# A nanobody against the ATP synthase epsilon chain

The target is the epsilon chain of ATP synthase from Rhodobacterales, part of the enzyme's central stalk.

Target sequence: MQVDVVSPEKLLFSSEAISVEIPGADGDMTAMANHAALITTLRPGILRVVQEKNTNEYVVTGGFAELGEGVSVLAEKAVLKADFDREMFDETVLVAENALESARASSDGIAVDMAAKSLSDFNILGEQLGFK

Starting nanobody: QVQLAETGGGLVQPGGARTLSCAASESTVSIFIMGWYRQAPGKPRELVAEIFGGVLAKYGDSLKGRFTISRDNAANTVNLQMNNLAPEDTALYYCNARGIFRGTIVEYWGQGTQVTVSS

Predicted complex (target, then binder):
Amino acid sequence: MQVDVVSPEKLLFSSEAISVEIPGADGDMTAMANHAALITTLRPGILRVVQEKNTNEYVVTGGFAELGEGVSVLAEKAVLKADFDREMFDETVLVAENALESARASSDGIAVDMAAKSLSDFNILGEQLGFK
Amino acid sequence: QVQLAETGGGLVQPGGARTLSCAASESTVSIFIMGWYRQAPGKPRELVAEIFGGVLAKYGDSLKGRFTISRDNAANTVNLQMNNLAPEDTALYYCNARGIFRGTIVEYWGQGTQVTVSS
Repeated sequence: MQVDVVSPEKLLFSSEAISVEIPGADGDMTAMANHAALITTLRPGILRVVQEKNTNEYVVTGGFAELGEGVSVLAEKAVLKADFDREMFDETVLVAENALESARASSDGIAVDMAAKSLSDFNILGEQLGFK
Repeated sequence: QVQLAETGGGLVQPGGARTLSCAASESTVSIFIMGWYRQAPGKPRELVAEIFGGVLAKYGDSLKGRFTISRDNAANTVNLQMNNLAPEDTALYYCNARGIFRGTIVEYWGQGTQVTVSS
């Protein structure tokens, strides 16, 4: 199936793949060929594009995936896992912490819950990647 | 909220060309996809073209390579160049934008611009 992974200004992956492991906001999922039509949002985590001889892994910060005949992943930010280092992780966490602080100052309970979840997901990702 | 303003519709002769343009209003919504759909009378709305993040274009199956989509991210506009138009291309053409606001997918539609291909 055709799989495309893009950020707003950059094409990161565009080729055929066997499956895509997607860090969905409502639960992780694996998309395969001829998936039923579905749109889901992304949480901070690892996107895995599985080909016959290769697996490409991307750290993503958010976005959405559109599933159907193929899969299109639109990430707010995406970086190859191999290129994602501690400095990038620390910067990403700082951005998430600042987003949570701003949400608390606004007294918007939904925004606070979303920002707290996002920060929690990044911290879990950091543990998985060996950064904390 | 995002408002989409379409221009470029009208009457065109078979074999002719036309460019549709759509401008999105400024907003805090992160718009990731802009594109065009069309609806002929008595038919379902169908994808014409969409562009992901300004770099990856996808086209509906019925276009036969006659249409080209492009996006100017700085001006937040999307253009659809239509060539070799045929009567089957007569439809109301809608601008579409999709993005994320507060963790949910949001979608916006223009009012539509009519393209009529007739001799």

The site is mostly beta strand, with the target's hydrophobic Val6, Phe64 and Leu74 among the acidic Asp4, Glu9 and Glu66. Target Asp108 and helical Met114 extend it.

All structures and outcomes here are computed predictions, untested by experiment. Each trial mutates the reference, the best nanobody so far, whose residues are numbered sequentially rather than by an antibody scheme.

## CDR2 and the target's N-terminal strands

Does valine in place of Leu56, with serine in place of Gly99, favour binding or disfavour it? The prediction disfavours it. Leu56 rests against target Asp4 and Val6, while Gly99 has no consistent partner. Valine may be too short, but the variant cannot be docked reliably, so the cause is uncertain.

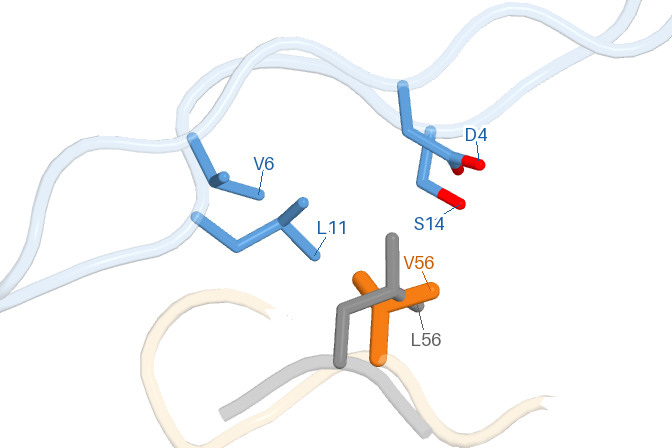
Valine in place of Leu56 near target Asp4 and Val6, with the old side chain gray, the new orange and the target blue. Here and below, any dashes link polar atoms that lie close in one sampled model; a bond that most other predictions lack is treated as absent in the text.

Is binding preserved with arginine in place of Val55 and tryptophan in place of Leu56? No, it is predicted to fall. Val55 lies along target Glu9, Lys10 and Leu11, next to Leu56's patch. The bulkier pair finds no convincing placement, perhaps through crowding.

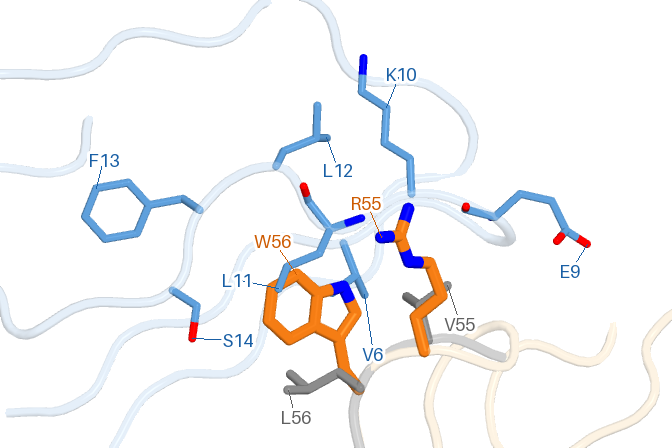
Arginine in place of Val55 and tryptophan in place of Leu56, overlaid on the earlier pose near target Val6 and Glu9 through Ser14.

## The loops around target Phe64

Is proline in place of Phe32, with tyrosine in place of Ile100, likely to harm binding? No, it is likely neutral. Proline keeps target Phe64 and Leu74 but loses Gly63 and Glu76. Tyrosine trades target Gly63 and Phe64 for Thr41. The starting design stays the reference.

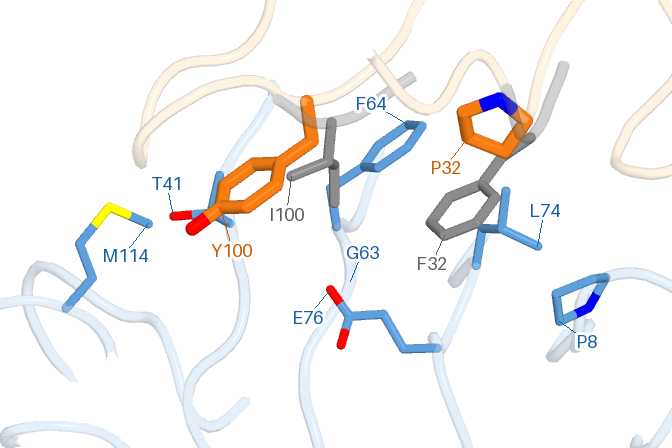
Proline in place of Phe32 and tyrosine in place of Ile100, with target Thr41, Phe64 and Leu74.

Do aspartate in place of Arg102 and methionine in place of Ile105 help or hinder binding? They are predicted to hinder it. Arg102 forms a salt bridge with target Asp108 and leans on Met114, while Ile105 covers target Ile39 through Thr41. The variant's position is unresolved, though aspartate could plausibly repel Asp108.

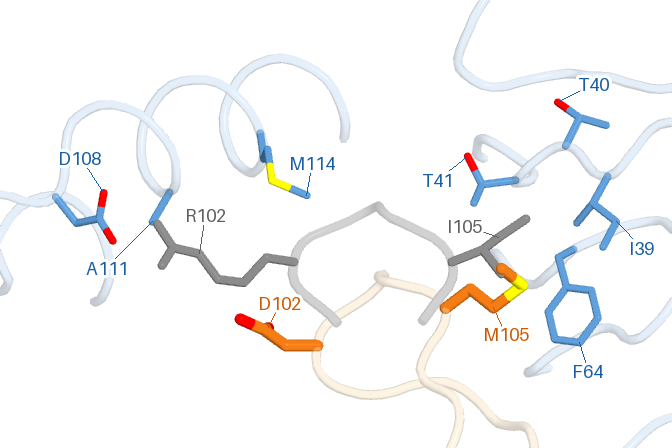
Aspartate in place of Arg102 and methionine in place of Ile105, with target Ile39, Thr41, Asp108 and Met114.

## The CDR2 turn

Does binding hold up with leucine in place of Gly54 and methionine in place of Val55? No, modelled binding is reduced. Gly54 only grazes target Pro8, and Val55 follows the residues just beyond. No dependable pose emerges, and the turn may need glycine's flexibility.

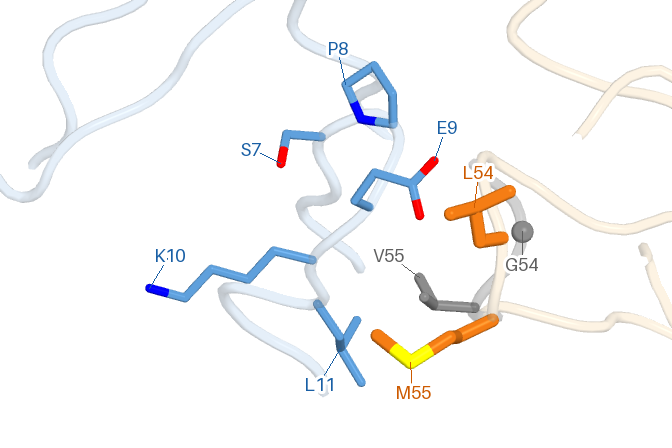
Leucine in place of Gly54 and methionine in place of Val55, overlaid on the earlier pose beside target Ser7 through Leu11.

## CDR3 and its CDR1 neighbour

Are leucine in place of Ile100 and aspartate in place of Gly103 likely to be harmful? No, a large benefit is predicted, and this becomes the reference. Leucine keeps target Gly63 and Phe64, while aspartate settles against target Met114, which glycine only brushed.

Elsewhere, binder Phe32, Phe52 and Leu56 gain target Ala75, Val6 and Leu11 respectively, and binder Glu50 no longer sits close to the like-charged target Glu66. The whole nanobody may be seating better.

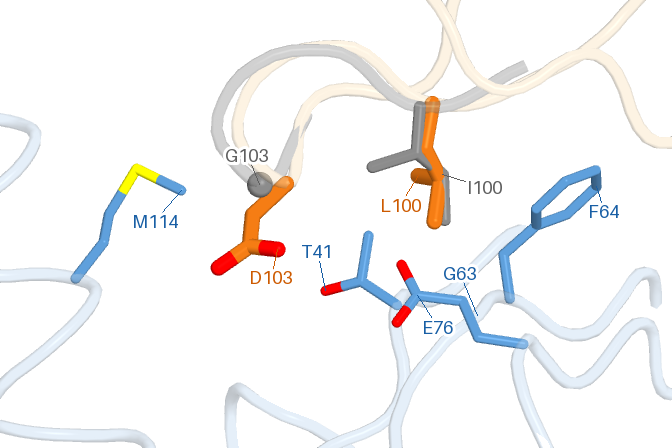
Leucine in place of Ile100 and aspartate in place of Gly103, with target Gly63, Phe64 and Met114.

Do glutamine in place of Ser30 and tyrosine in place of Phe101 favour binding? In the prediction they do, and both carry forward. Neither old residue has a lasting target contact. Glutamine just reaches target Pro8 and Glu76, and tyrosine remains unengaged, so contacts explain little of the gain.

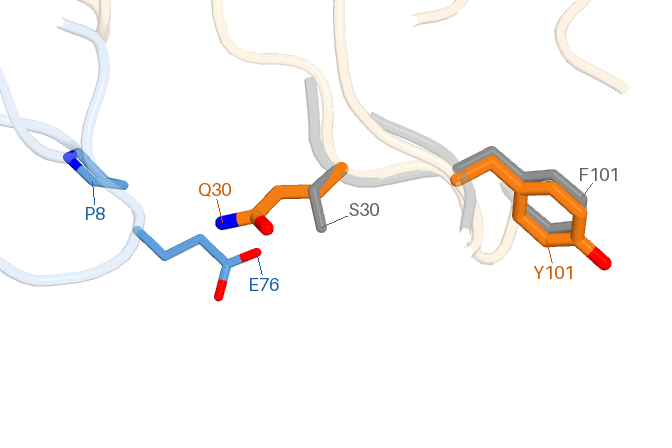
Glutamine in place of Ser30 and tyrosine in place of Phe101, with target Pro8 and Glu76.

Is binding preserved with serine in place of Asp103? Yes, predicted binding is essentially preserved. Packing against target Met114 gives way to glancing contact with it and Thr41. Aspartate stays, but its apparent dispensability suggests that Leu100 drove much of their shared gain.

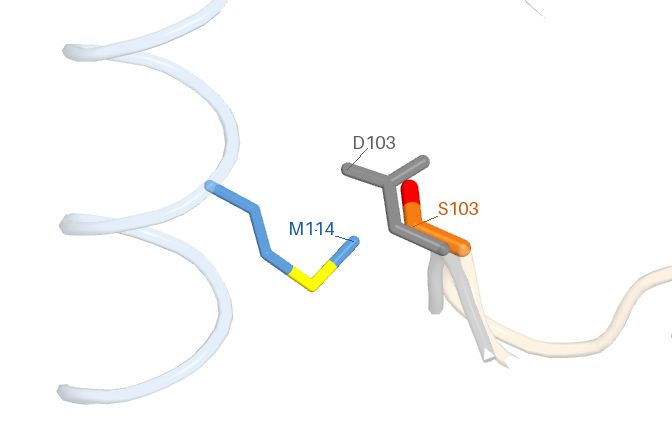
Serine in place of Asp103, near target Met114.

## The hydrophobic face and its rim

Is leucine in place of Phe52 likely to hurt binding? No, it is likely beneficial, and it joins the reference. Leucine gives up target Ser72 but retains Val6 and Leu74. A smaller, flexible hydrophobic side chain may nestle against these aliphatic residues better than a flat ring.

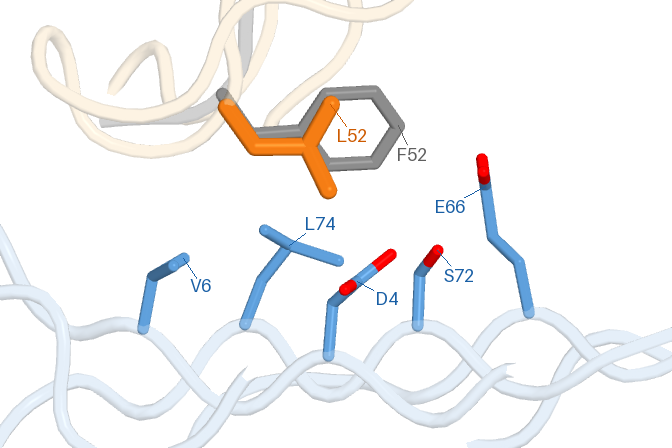
Leucine in place of Phe52, with target Val6, Ser72 and Leu74.

Does methionine in place of Leu100 favour binding or disfavour it? Neither, the prediction suggests. Methionine keeps target Gly63 and Phe64 and adds Thr41, while binder Asp103 is no longer near the like-charged target Glu76. Neither apparent advantage pays off, so leucine remains.

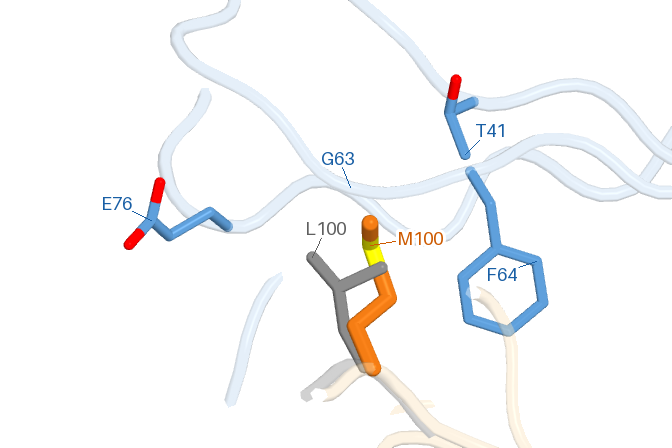
Methionine in place of Leu100, with target Thr41, Gly63 and Phe64.

Is binding maintained with asparagine in place of Phe32 and serine in place of Val55? No, it is expected to weaken. Phe32 now spans target Pro8, Phe64, Leu74, Ala75 and Glu76, whereas asparagine keeps only Phe64 and Leu74. Serine loses valine's hold on target Val6 and Glu9 through Leu11. These smaller, polar residues probably bury less hydrophobic surface.

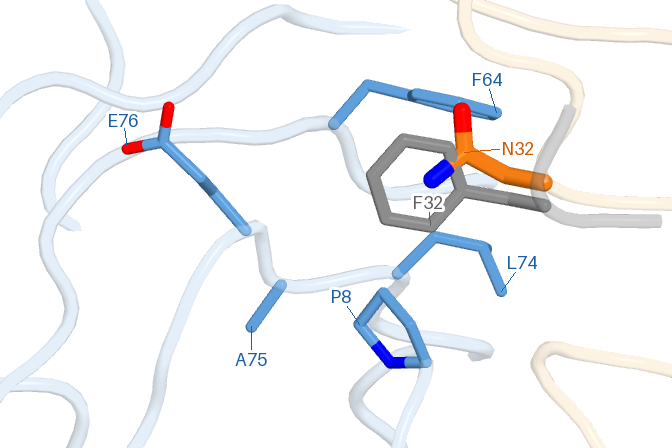
Asparagine in place of Phe32, with target Pro8, Phe64 and Leu74.

Are proline in place of Gly53 and glycine in place of Arg102 likely to be harmful? Yes, the predicted harm is large. Gly53 makes a backbone hydrogen bond with target Glu9. Proline, which has no amide hydrogen to donate, instead presses against target Val6 through Pro8.

Glycine forfeits Arg102's salt bridge to target Asp108 and its contact with Met114. Binder Ile33, Val55 and Leu56 also lose some packing. Either mutation could be responsible, or both.

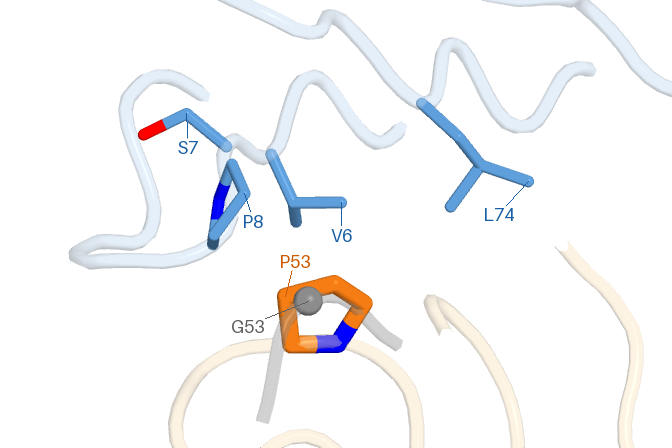
Proline in place of Gly53, with target Val6, Ser7 and Pro8.

## Side chains across the three loops

Do alanine in place of Gly99 and leucine in place of Asp103 help or hinder binding? The model says they hinder it. Alanine loses glycine's faint contact with target Phe64. Leucine lies against target Thr41 and Met114 and removes the like-charge pairing with Glu76.

However, binder Leu52 loses target Val6, binder Ile105 loses target Thr40, and binder Phe32 swaps target Ala75 for Gly63. That may reflect a shifted fit.

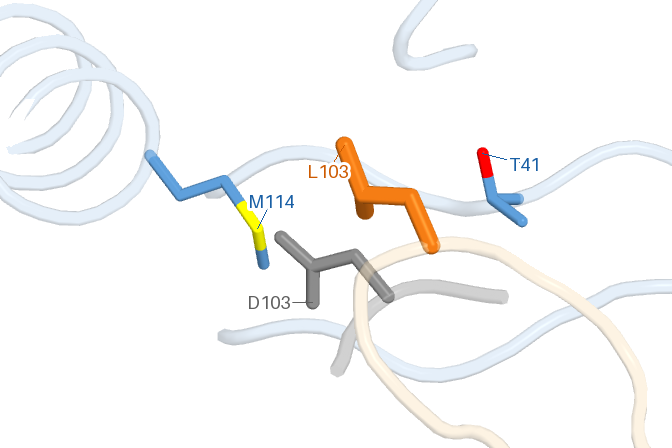
Leucine in place of Asp103, with target Thr41 and Met114.

Is binding preserved with arginine in place of Lys58 and glycine in place of Asp103? Yes, it is predicted to be about the same, and the reference stands. Arginine keeps the salt bridge to target Asp4 and adds a hydrogen bond to Ser72. Glycine only skims target Thr41 and Met114, and binder Arg102 loses its Met114 contact. Small gains and losses may cancel.

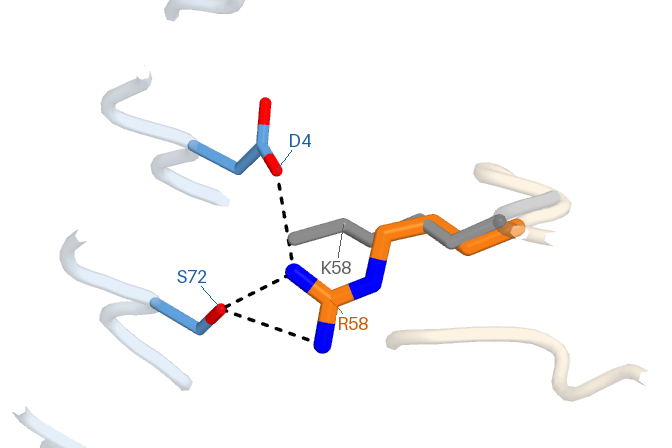
Arginine in place of Lys58, with target Asp4 and Ser72.

Are leucine in place of Phe32 and methionine in place of Ile105 likely to harm binding? Yes, they are likely harmful. Leucine keeps target Pro8, Phe64 and Leu74 but misses Ala75 and Glu76. Methionine keeps target Ile39 and Phe64 but misses Thr40 and Thr41. Both stay hydrophobic, so shape probably matters too.

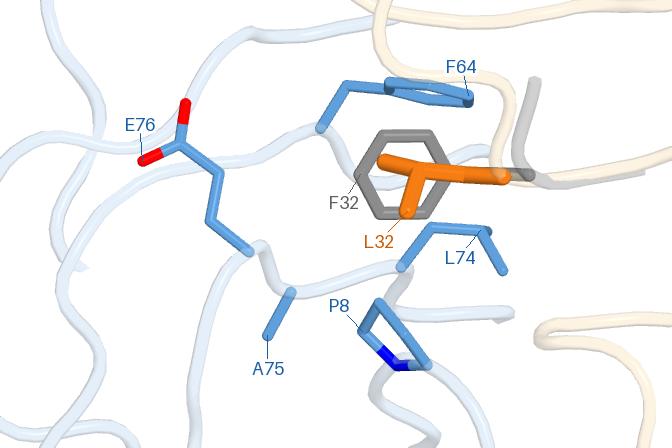
Leucine in place of Phe32, with target Phe64, Ala75 and Glu76.

Does isoleucine in place of Leu52 favour binding or disfavour it? The prediction disfavours it. Both touch target Val6 and Leu74, so the contacts leave this unexplained. Isoleucine branches closer to the backbone, which may spoil the fit.

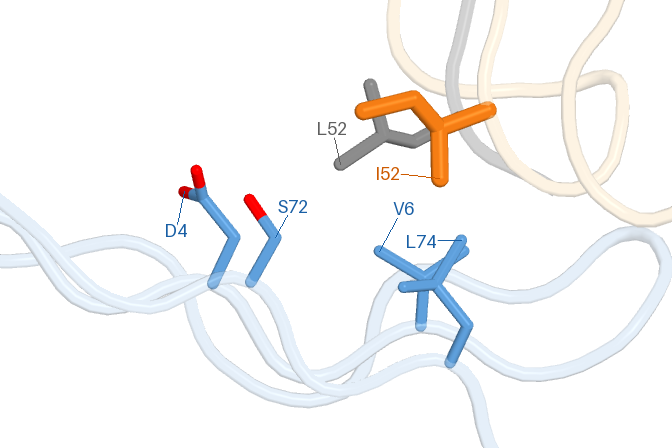
Isoleucine in place of Leu52, with target Val6 and Leu74.

## What this target wants

The best design carries Gln30, Leu52, Leu100, Tyr101 and Asp103. It has a confidently modelled interface and is predicted to bind far better than the start.

Final nanobody: QVQLAETGGGLVQPGGARTLSCAASESTVQIFIMGWYRQAPGKPRELVAEILGGVLAKYGDSLKGRFTISRDNAANTVNLQMNNLAPEDTALYYCNARGLYRDTIVEYWGQGTQVTVSS

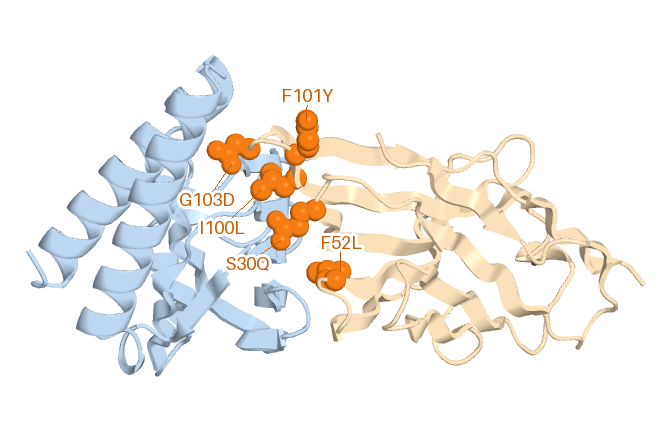
The final complex, with the target pale blue, the binder pale orange and mutated side chains as orange spheres.

The predictions favour a closely fitted hydrophobic centre. On the binder, that means Phe32 and Ile33 over target Phe64 and Leu74, leucine at 52 against target Val6 and Leu74, and leucine or methionine at 100 against target Phe64. Binder Val55 and Leu56 cover target Val6 and Leu11, and Ile105 covers target Ile39 through Thr41.

Around this centre, the favoured design meets acids with positive charges: binder lysine or arginine at 58 for target Asp4, and binder Arg71, Arg98 and Arg102 for target Glu9, Glu66 and Asp108 respectively. Binder Gly53 adds its backbone hydrogen bond, while position 103 tolerates aspartate, serine and apparently glycine.

The predictions argue against isoleucine at binder position 52. They also discourage replacing the binder's glycines at 53, 54 and 99, resizing Val55 or Leu56, removing Arg102's charge, or using methionine at 105, though those warnings all come from paired mutations.